Mutations of an antibody Fv against a T9SS type A sorting domain-containing protein

The target, a T9SS type A sorting domain-containing protein from the FCB group: MESYAGLTENDLSKITTVPNPFVVSSRFEVGAYGLEKTIQFHFLPPKCTIRIFNISGDLIQTIEHTNETSIDTWNLQSYNGQEVAFGVYFYHVDAQGIGEHIGKMAIIK

The starting Fv, with heavy chain (HC) and light chain (LC) each numbered sequentially: VH: EVKLVESGGGLVQPGGSLSLSCAASGFKKKLLEMTWVRQPPGKALEWLALIVPIEDELTTEYSASVKGRFTISRDNSQSILYLQMNALRAEDSATYYCTRLPFSFDAKFYWGQGTTLTVSS VL: DIQMTQSPASLSVSVGETVTITCRATKNFEIFLAWYQQKQGRSPQLLVYAASKLADGVPSRFSGSGSGTQFSLRINSLQSEDFGNYYCQHHSLFTATFGGGTKLEIK

Computed backbone of the complex, before any changes:
């Protein structure tokens, strides 16, 4: 009744983001990191919707997670394709049949 | 059956204080985000405050009309939501509802029956 | 912050007519809009959530549409039980806002 694929709402509290904080290098250090600008969500239910908000509560991005895995990514862009500013961001995970979860993450220099 | 029951309303003098509570029963899942909404007689619905766990910490937000005067809180172990109201004014007279408003395409919402506050001399 | 302008403020119409109520916001929000019906002396009842999804038990003559900053509630073939007040409501992570309401009266 409150579970899906053996998951319950308490399992959603395990959802985390990596890295957190996400540290943006200076232009002199970009090659040293050698990394995509992505944040990974871990411990996701097989299907869910992830919504990312700034500190004012404005919707920044929506990720429809439908691939039946426990991981998905955010490329640090808004729904308009613009790079997001430094700051604290909140994410809401909405998993029908299971529940929801709200966490936070940071993008810093 | 999920139920939200508000209580604590009554008659209060201007400048007074009153605490409302909302008892939640019949839930098989934790209440994630809860809100207080009011409606003055014959007027529109007005959102007042919300309380939401972000990770393991409760976060609160208030409308401009009540910020600094009202405090939302909850006791998760007893499934009770509170609204402490201070420095009450005549314009705070209304029916107060505790509710879980719909947030996304998840239709998990709940709405209490309301409790009435009258602020008059 | 977000301002919600709901129009019209009132309508006087006959049973069987079709009406549209609109809600406009000052900020873009996608599907965080809900519509409520409220009868005199009663708590509000959810009609539409996520802009276009009907709540359980709501007749199919009700429909919601829109995205971004503009949303509409349409009621086809009005019934006598449809008269009352209607509110749109936006809910973001840290705020909620109601429209000013629409009073739907029998002509």
């Amino acid at each position: 009744m409150e579970s899906y694929a053996g998951l319950t709402e308490n399992d959603l509290s395990k959802i985390t983001t990596v890295p957190n904080p996400f540290v943006v290098s200076s232009r002199f250090e970009v090659g040293a990191y050698g990394l995509e600008k992505t944040i990974q969500f871990h411990f996701l239910p097989p299907k869910c919707t992830i919504r990312i908000f700034n500190i004012s509560g404005d919707l920044i991005q929506t990720i429809e997670h439908t691939n039946e895995t426990s991981i998905d990514t955010w490329n640090l862009q808004s729904y308009n394709g613009q790079e997001v500013a430094f700051g604290v961001y909140f994410y809401h995970v909405d998993a029908q049949g299971i529940g929801e979860h709200i966490g936070k993450m940071a993008i810093i220099k | 059956e999920v139920k939200l029951v508000e209580s604590g309303g009554g008659l209060v003098q201007p400048g007074g204080s009153l605490s409302l509570s909302c008892a939640a029963s019949g839930f098989k899942k934790k209440l994630l985000e809860m809100t207080w909404v009011r409606q003055p007689p014959g007027k529109a619905l007005e959102w007042l405050a919300l309380i939401v766990p972000i990770e393991d910490e409760l976060t609160t937000e208030y409308s401009a009309s009540v910020k600094g005067r009202f405090t939302i809180s909850r006791d998760n172990s007893q499934s009770i939501l509170y609204l402490q109201m201070n420095a009450l004014r005549a314009e705070d007279s209304a029916t107060y509802y505790c509710t879980r408003l719909p947030f996304s395409f998840d239709a998990k919402f709940y709405w209490g029956q309301g409790t009435t506050l009258t602020v008059s001399s | 912050d977000i301002q919600m302008t709901q129009s019209p403020a009132s309508l006087s119409v006959s049973v069987g007519e079709t009406v549209t109520i609109t809600c406009r916001a000052t900020k873009n929000f996608e599907i965080f809009l809900a519509w409520y019906q409220q009868k005199q002396g009663r708590s509000p009842q959810l009609l539409v959530y996520a802009a276009s999804k009907l709540a359980d038990g709501v007749p199919s003559r009700f429909s919601g549409s829109g995205s971004g900053t503009q949303f509409s509630l349409r009621i086809n073939s009005l019934q006598s039980e449809d008269f009352g007040n209607y509110y749109c409501q936006h809910h973001s992570l840290f705020t909620a806002t109601f429209g000013g309401g629409t009073k739907l009266e029998i002509k």

All structures and binding outcomes here are computed, and none has been measured.

The HC D56N design is built from the starting Fv and is predicted to bind about as well. HC Asp56 has no stable contact, and asparagine only grazes target Ser13, so the lost charge seems unimportant. LC Ser92 also settles against target Gly57. The starting Fv remains the parent.

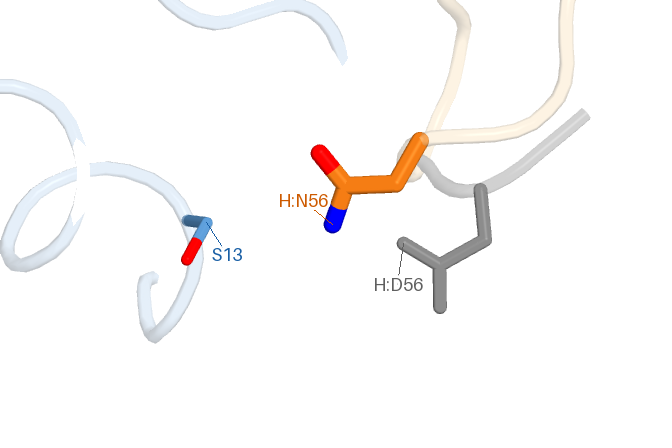
HC D56N near target Ser13, with the old side chain gray, the new one orange and target residues blue. The close-ups each come from a single predicted structure, whose polar contacts are dashed; the description keeps to bonds found in a majority of the models.

For LC S92N, the prediction is no change in affinity. Serine and asparagine both just brush target Gly57, so the longer polar side chain finds nothing new. The mutation is not kept.

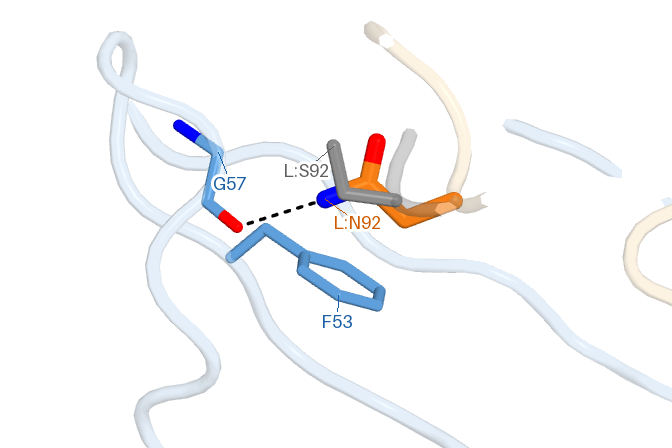
LC S92N with target Phe53 and Gly57.

Carrying HC K30R/LC I31L, the Fv is expected to bind much as before. HC Lys30 only skims target Glu9, whereas arginine lies against it and forms a salt bridge. LC residue 31 trades a glancing contact with target Arg51 for packing on target Leu59. Added contacts need not bring a net gain, and the parent stands.

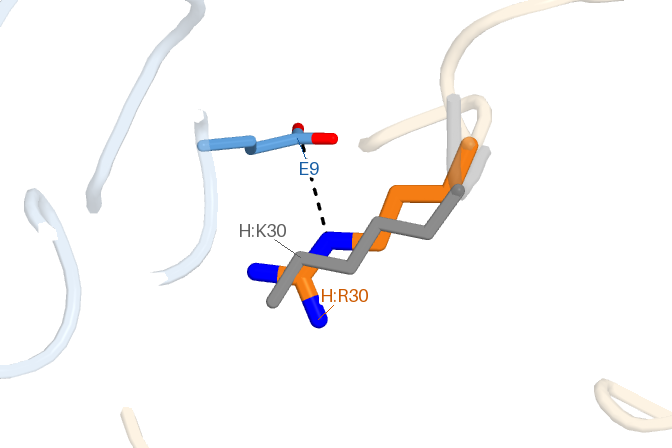
HC K30R with target Glu9.

HC F105L appears neutral in the prediction. Leucine rests against target Arg51 as phenylalanine does, suggesting that this contact needs no aromatic ring. LC Phe94 loses its contact with target Gly57. Phenylalanine stays at HC 105.

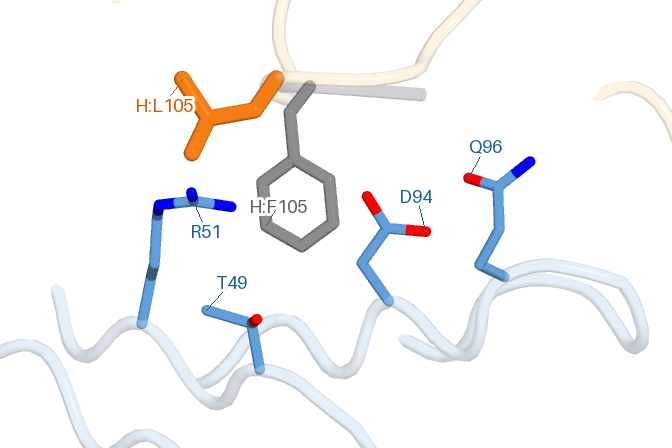
HC F105L with target Thr49, Arg51, Asp94 and Gln96.

With HC E57Y, the modelled Fv holds the target far less firmly. HC Glu57 makes only marginal contact with target Lys104, and the tyrosine design cannot be placed reliably on the target. Lost charge attraction or added bulk may matter, but so faint a contact does not explain the drop. Glutamate is retained.

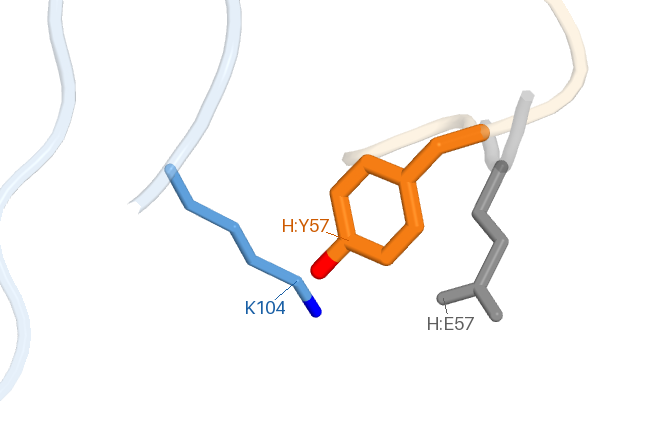
HC E57Y near target Lys104, with the variant laid onto the parent's pose.

The LC E30H/I31T design is predicted to be a stronger binder than its parent. LC Glu30 lies against target Leu59, while histidine reaches both Leu59 and Tyr79. LC residue 31 gives up its slight contact with target Arg51. A ring plausibly suits the leucine and tyrosine better than a carboxylate does, though neither mutation is tested alone. This design becomes the parent.

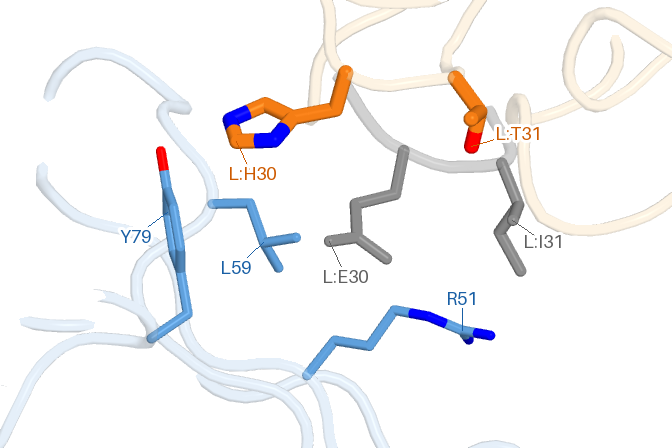
LC E30H/I31T with target Arg51, Leu59 and Tyr79.

For HC P53Q, the computed outcome is a gain of affinity. Proline and glutamine alike hardly reach target Ile102, but HC Lys29 gains contact with target Glu9, and HC Leu32 with target His101. The benefit may be indirect, with removal of proline's backbone constraint letting the neighboring loop settle. The mutation is carried forward.

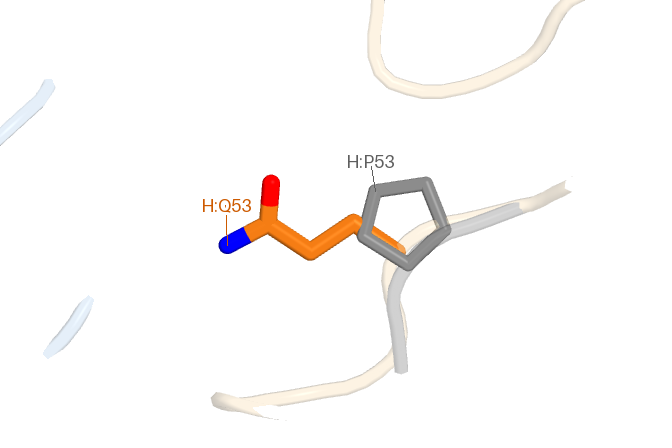
HC P53Q, with no target residue close enough to be drawn.

Given LC F32L/L93A, the Fv is expected to bind more loosely. LC Phe32 covers target Arg51, Phe53 and Leu59, of which leucine keeps only Leu59. LC Leu93 spans target Phe53, Phe90 and Ile102, of which alanine keeps only Phe53. Both mutations reduce nonpolar coverage, and this design alone cannot apportion the loss. The pair is dropped.

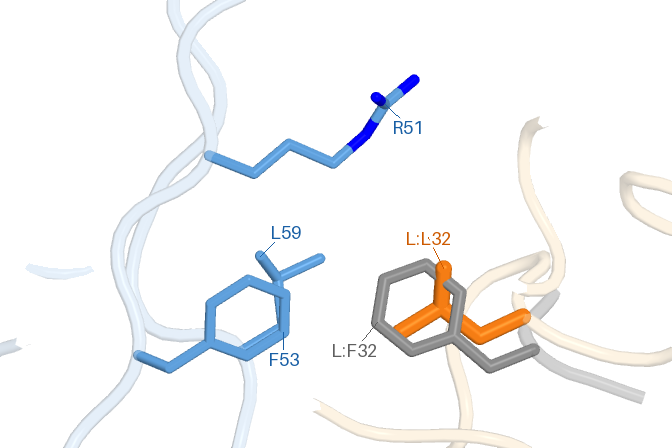
LC F32L with target Arg51, Phe53 and Leu59.

HC I54K appears to compromise modelled binding severely. HC Ile54 sits against target Phe90, Ile102 and Gly103, and with lysine no dependable pose emerges. A charged group is probably costly on this nonpolar patch, particularly near target Lys104. Isoleucine stays.

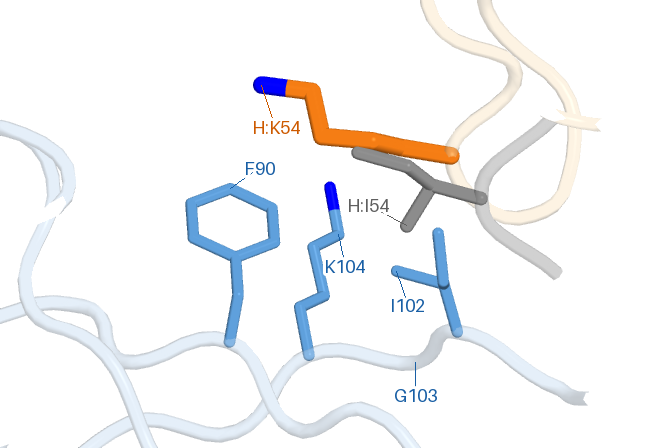
HC I54K with target Phe90, Ile102, Gly103 and Lys104.

With LC L93G, the predicted hold on the target is weaker. Leucine's packing on target Phe53, Phe90 and Ile102 gives way to faint contacts with Phe53 and Gly57. HC Phe103 picks up target Ile102, apparently without compensating. As with alanine, the likely problem is too little side chain to cover the patch. The parent is unchanged.

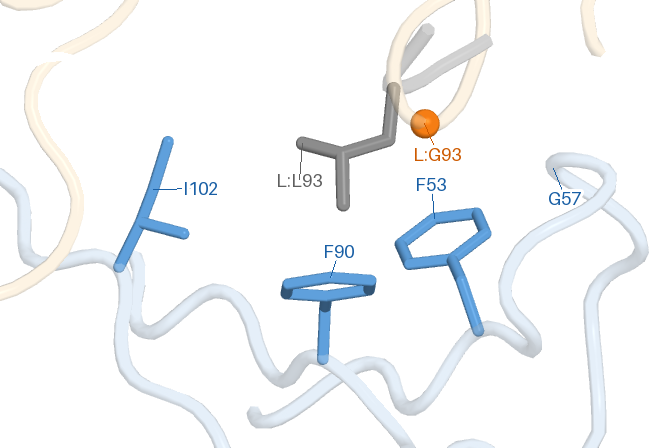
LC L93G with target Phe53, Gly57, Phe90 and Ile102.

The LC S92N design, now built from the current parent, is predicted to be neither stronger nor weaker. Here serine lies against target Gly57 and hydrogen-bonds to its backbone. Asparagine keeps only the packing, so that bond seems dispensable. The mutation is not adopted.

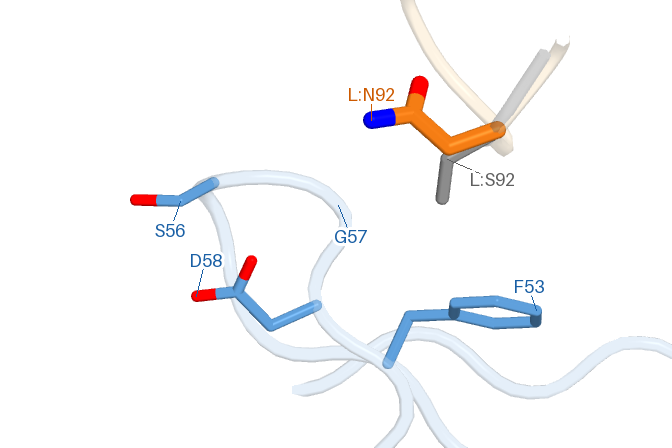
LC S92N with target Phe53, Ser56, Gly57 and Asp58.

For HC K29F, the prediction is a large loss of affinity. HC Lys29 lies along target Glu9 and Ile98, whereas phenylalanine finds no lasting contact. The pose shifts, and HC Leu32 loses target Glu100, His101 and Ile102. A rigid, nonpolar ring may fit this partly polar site poorly, dislodging its neighbors. Lysine is kept.

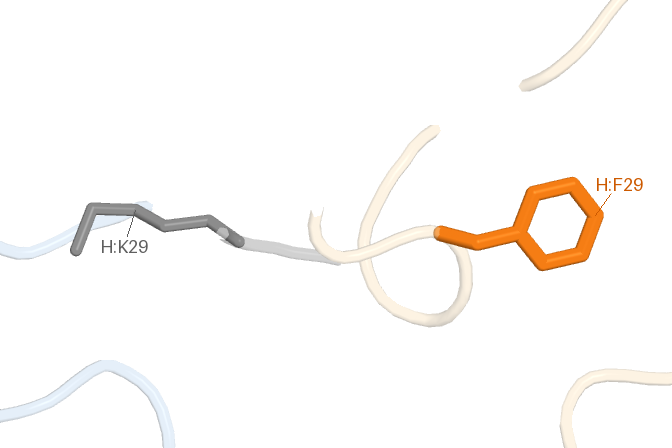
HC K29F, with the parent laid onto the new pose and no target residue close enough to be drawn.

Once LC F94Y is introduced, the Fv is expected to bind more loosely. Tyrosine preserves phenylalanine's contact with target Phe90, and adds packing on target Ile55 and a hydrogen bond to its backbone. These contacts do not explain the loss, although taking a hydroxyl out of water may cost more than the bond returns. The parent stands.

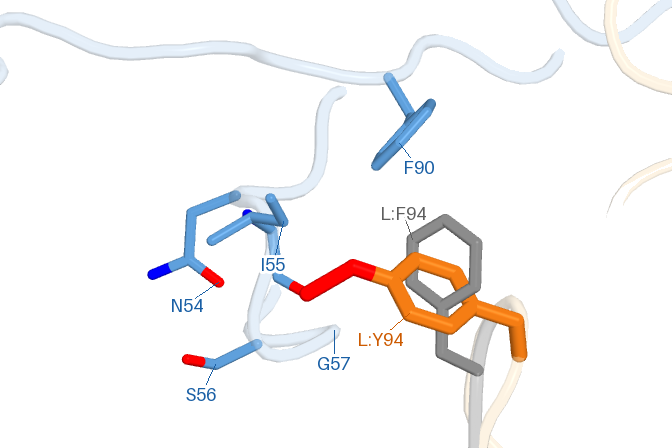
LC F94Y with target Asn54, Ile55, Ser56, Gly57 and Phe90.

LC F32L on its own appears to boost predicted binding. Leucine again gives up target Arg51 and Phe53 and keeps Leu59. Now, however, LC His30 hydrogen-bonds to the backbone of target Leu59, and LC Leu93 packs against target Gly57 with a backbone-to-backbone hydrogen bond. HC Lys29 loses target Glu9. The smaller side chain may let the light chain sit closer to this target loop, and the result points to LC L93A as the liability in the earlier pair. This design becomes the parent.

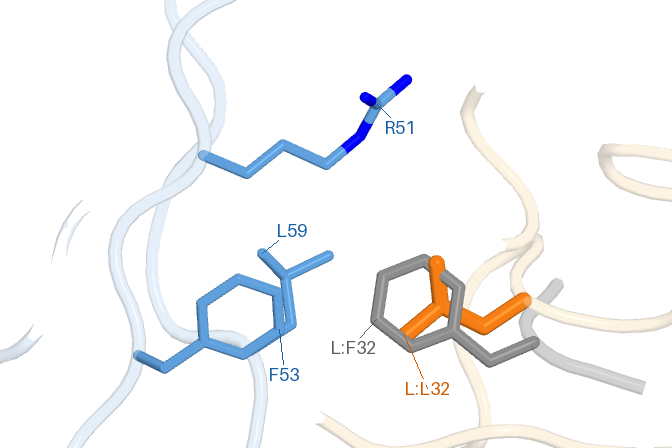
LC F32L with target Arg51, Phe53 and Leu59.

With HC K29Q, the modelled Fv holds the target about as firmly. Lysine in this parent rests on target Ile98 and Gly99, while glutamine meets target Glu9 and hydrogen-bonds to the Ile98 backbone. HC Lys108 also gains a salt bridge to target Asp94. Taken with the phenylalanine result, this suggests that flexibility and polarity matter more than charge at HC 29. Lysine remains.

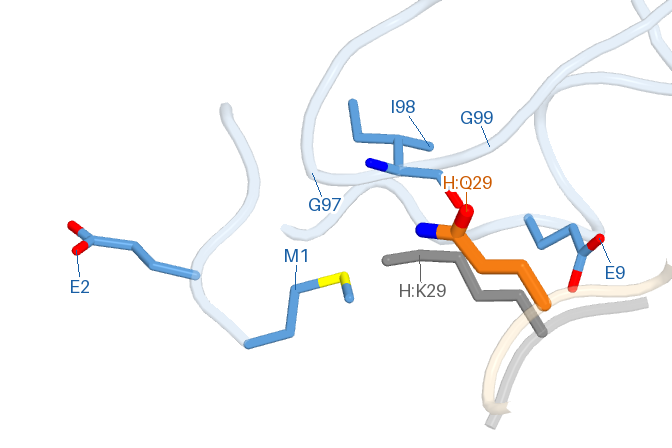
HC K29Q with target Met1, Glu2, Glu9, Gly97, Ile98 and Gly99.

The HC E55F design is predicted to be a weaker binder than the parent. Both residues pack on target Gly103 and share a backbone hydrogen bond with target Ile102. Phenylalanine adds contact with target His101 but forfeits glutamate's hydrogen bond to the backbone of target Lys104, which probably matters more. Glutamate is retained.

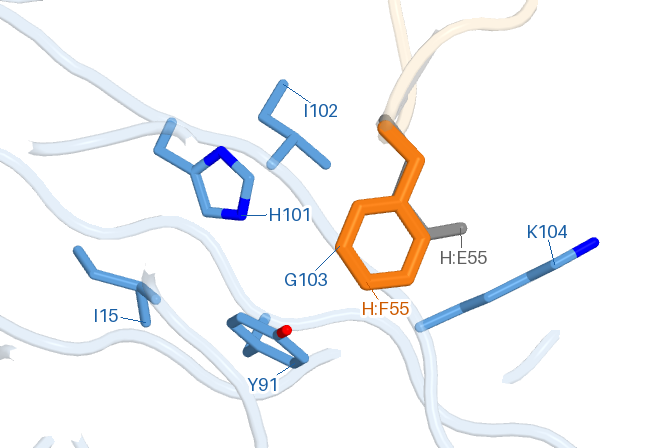
HC E55F with target Ile15, Tyr91, His101, Ile102, Gly103 and Lys104.

For HC F105L in the current parent, the computed affinity is essentially unchanged. Phenylalanine contacts target Arg51 and His92, while leucine contacts Arg51 and Thr49. Either nonpolar side chain again seems adequate, and the mutation is not kept.

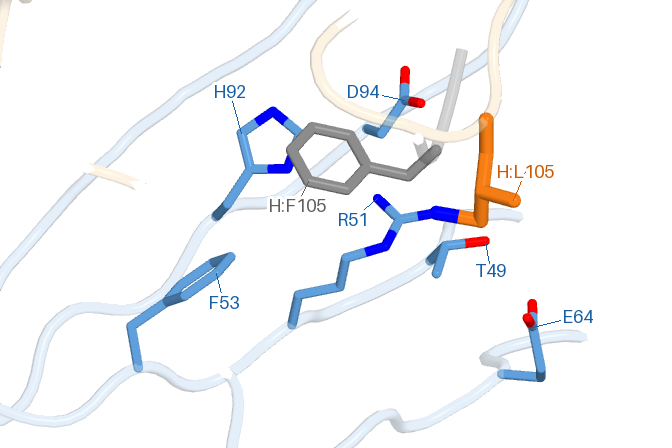
HC F105L with target Thr49, Arg51, Phe53, Glu64, His92 and Asp94.

The best design combines HC P53Q with LC E30H/I31T/F32L. It is predicted to bind far better than the starting Fv, with a confidently modelled interface.

Its sequence: VH: EVKLVESGGGLVQPGGSLSLSCAASGFKKKLLEMTWVRQPPGKALEWLALIVQIEDELTTEYSASVKGRFTISRDNSQSILYLQMNALRAEDSATYYCTRLPFSFDAKFYWGQGTTLTVSS VL: DIQMTQSPASLSVSVGETVTITCRATKNFHTLLAWYQQKQGRSPQLLVYAASKLADGVPSRFSGSGSGTQFSLRINSLQSEDFGNYYCQHHSLFTATFGGGTKLEIK

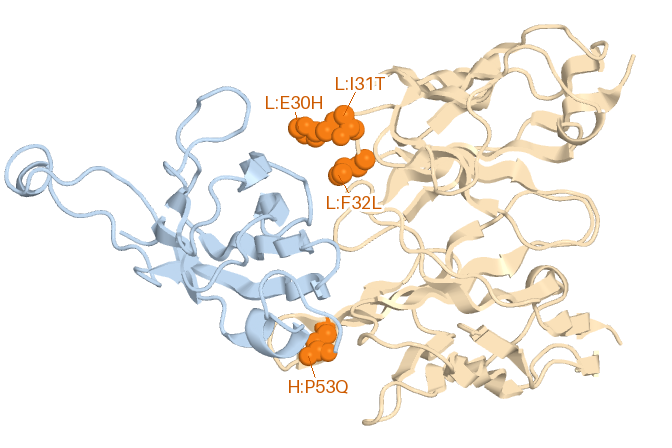
The final complex, with the target pale blue, the binder pale orange and side chains that differ from the start as orange spheres.

The predictions favor nonpolar coverage of target Phe53, Phe90 and Ile102, supplied by HC Ile54, LC Leu93 and LC Phe94, with HC Leu32 alongside. They disfavor lysine at HC 54, very small residues at LC 93 and tyrosine at LC 94.

Around that patch, they favor hydrogen bonds to the target backbone, from HC Glu55 to Ile102 and Lys104, from LC Leu93 to Gly57, and from LC His30 to Leu59. Leucine is preferred to phenylalanine at LC 32, and glutamine to proline at HC 53, both apparently through their neighbors. Salt bridges from HC Arg100 to target Glu100 and from LC Lys27 to target Asp58 appear in both the starting and final models but are untested.

HC 56, HC 105 and LC 92 tolerate the conservative changes tried. The predictions favor a flexible polar residue at HC 29 and glutamate at HC 55 and HC 57, and argue against the aromatic replacements tried at all three.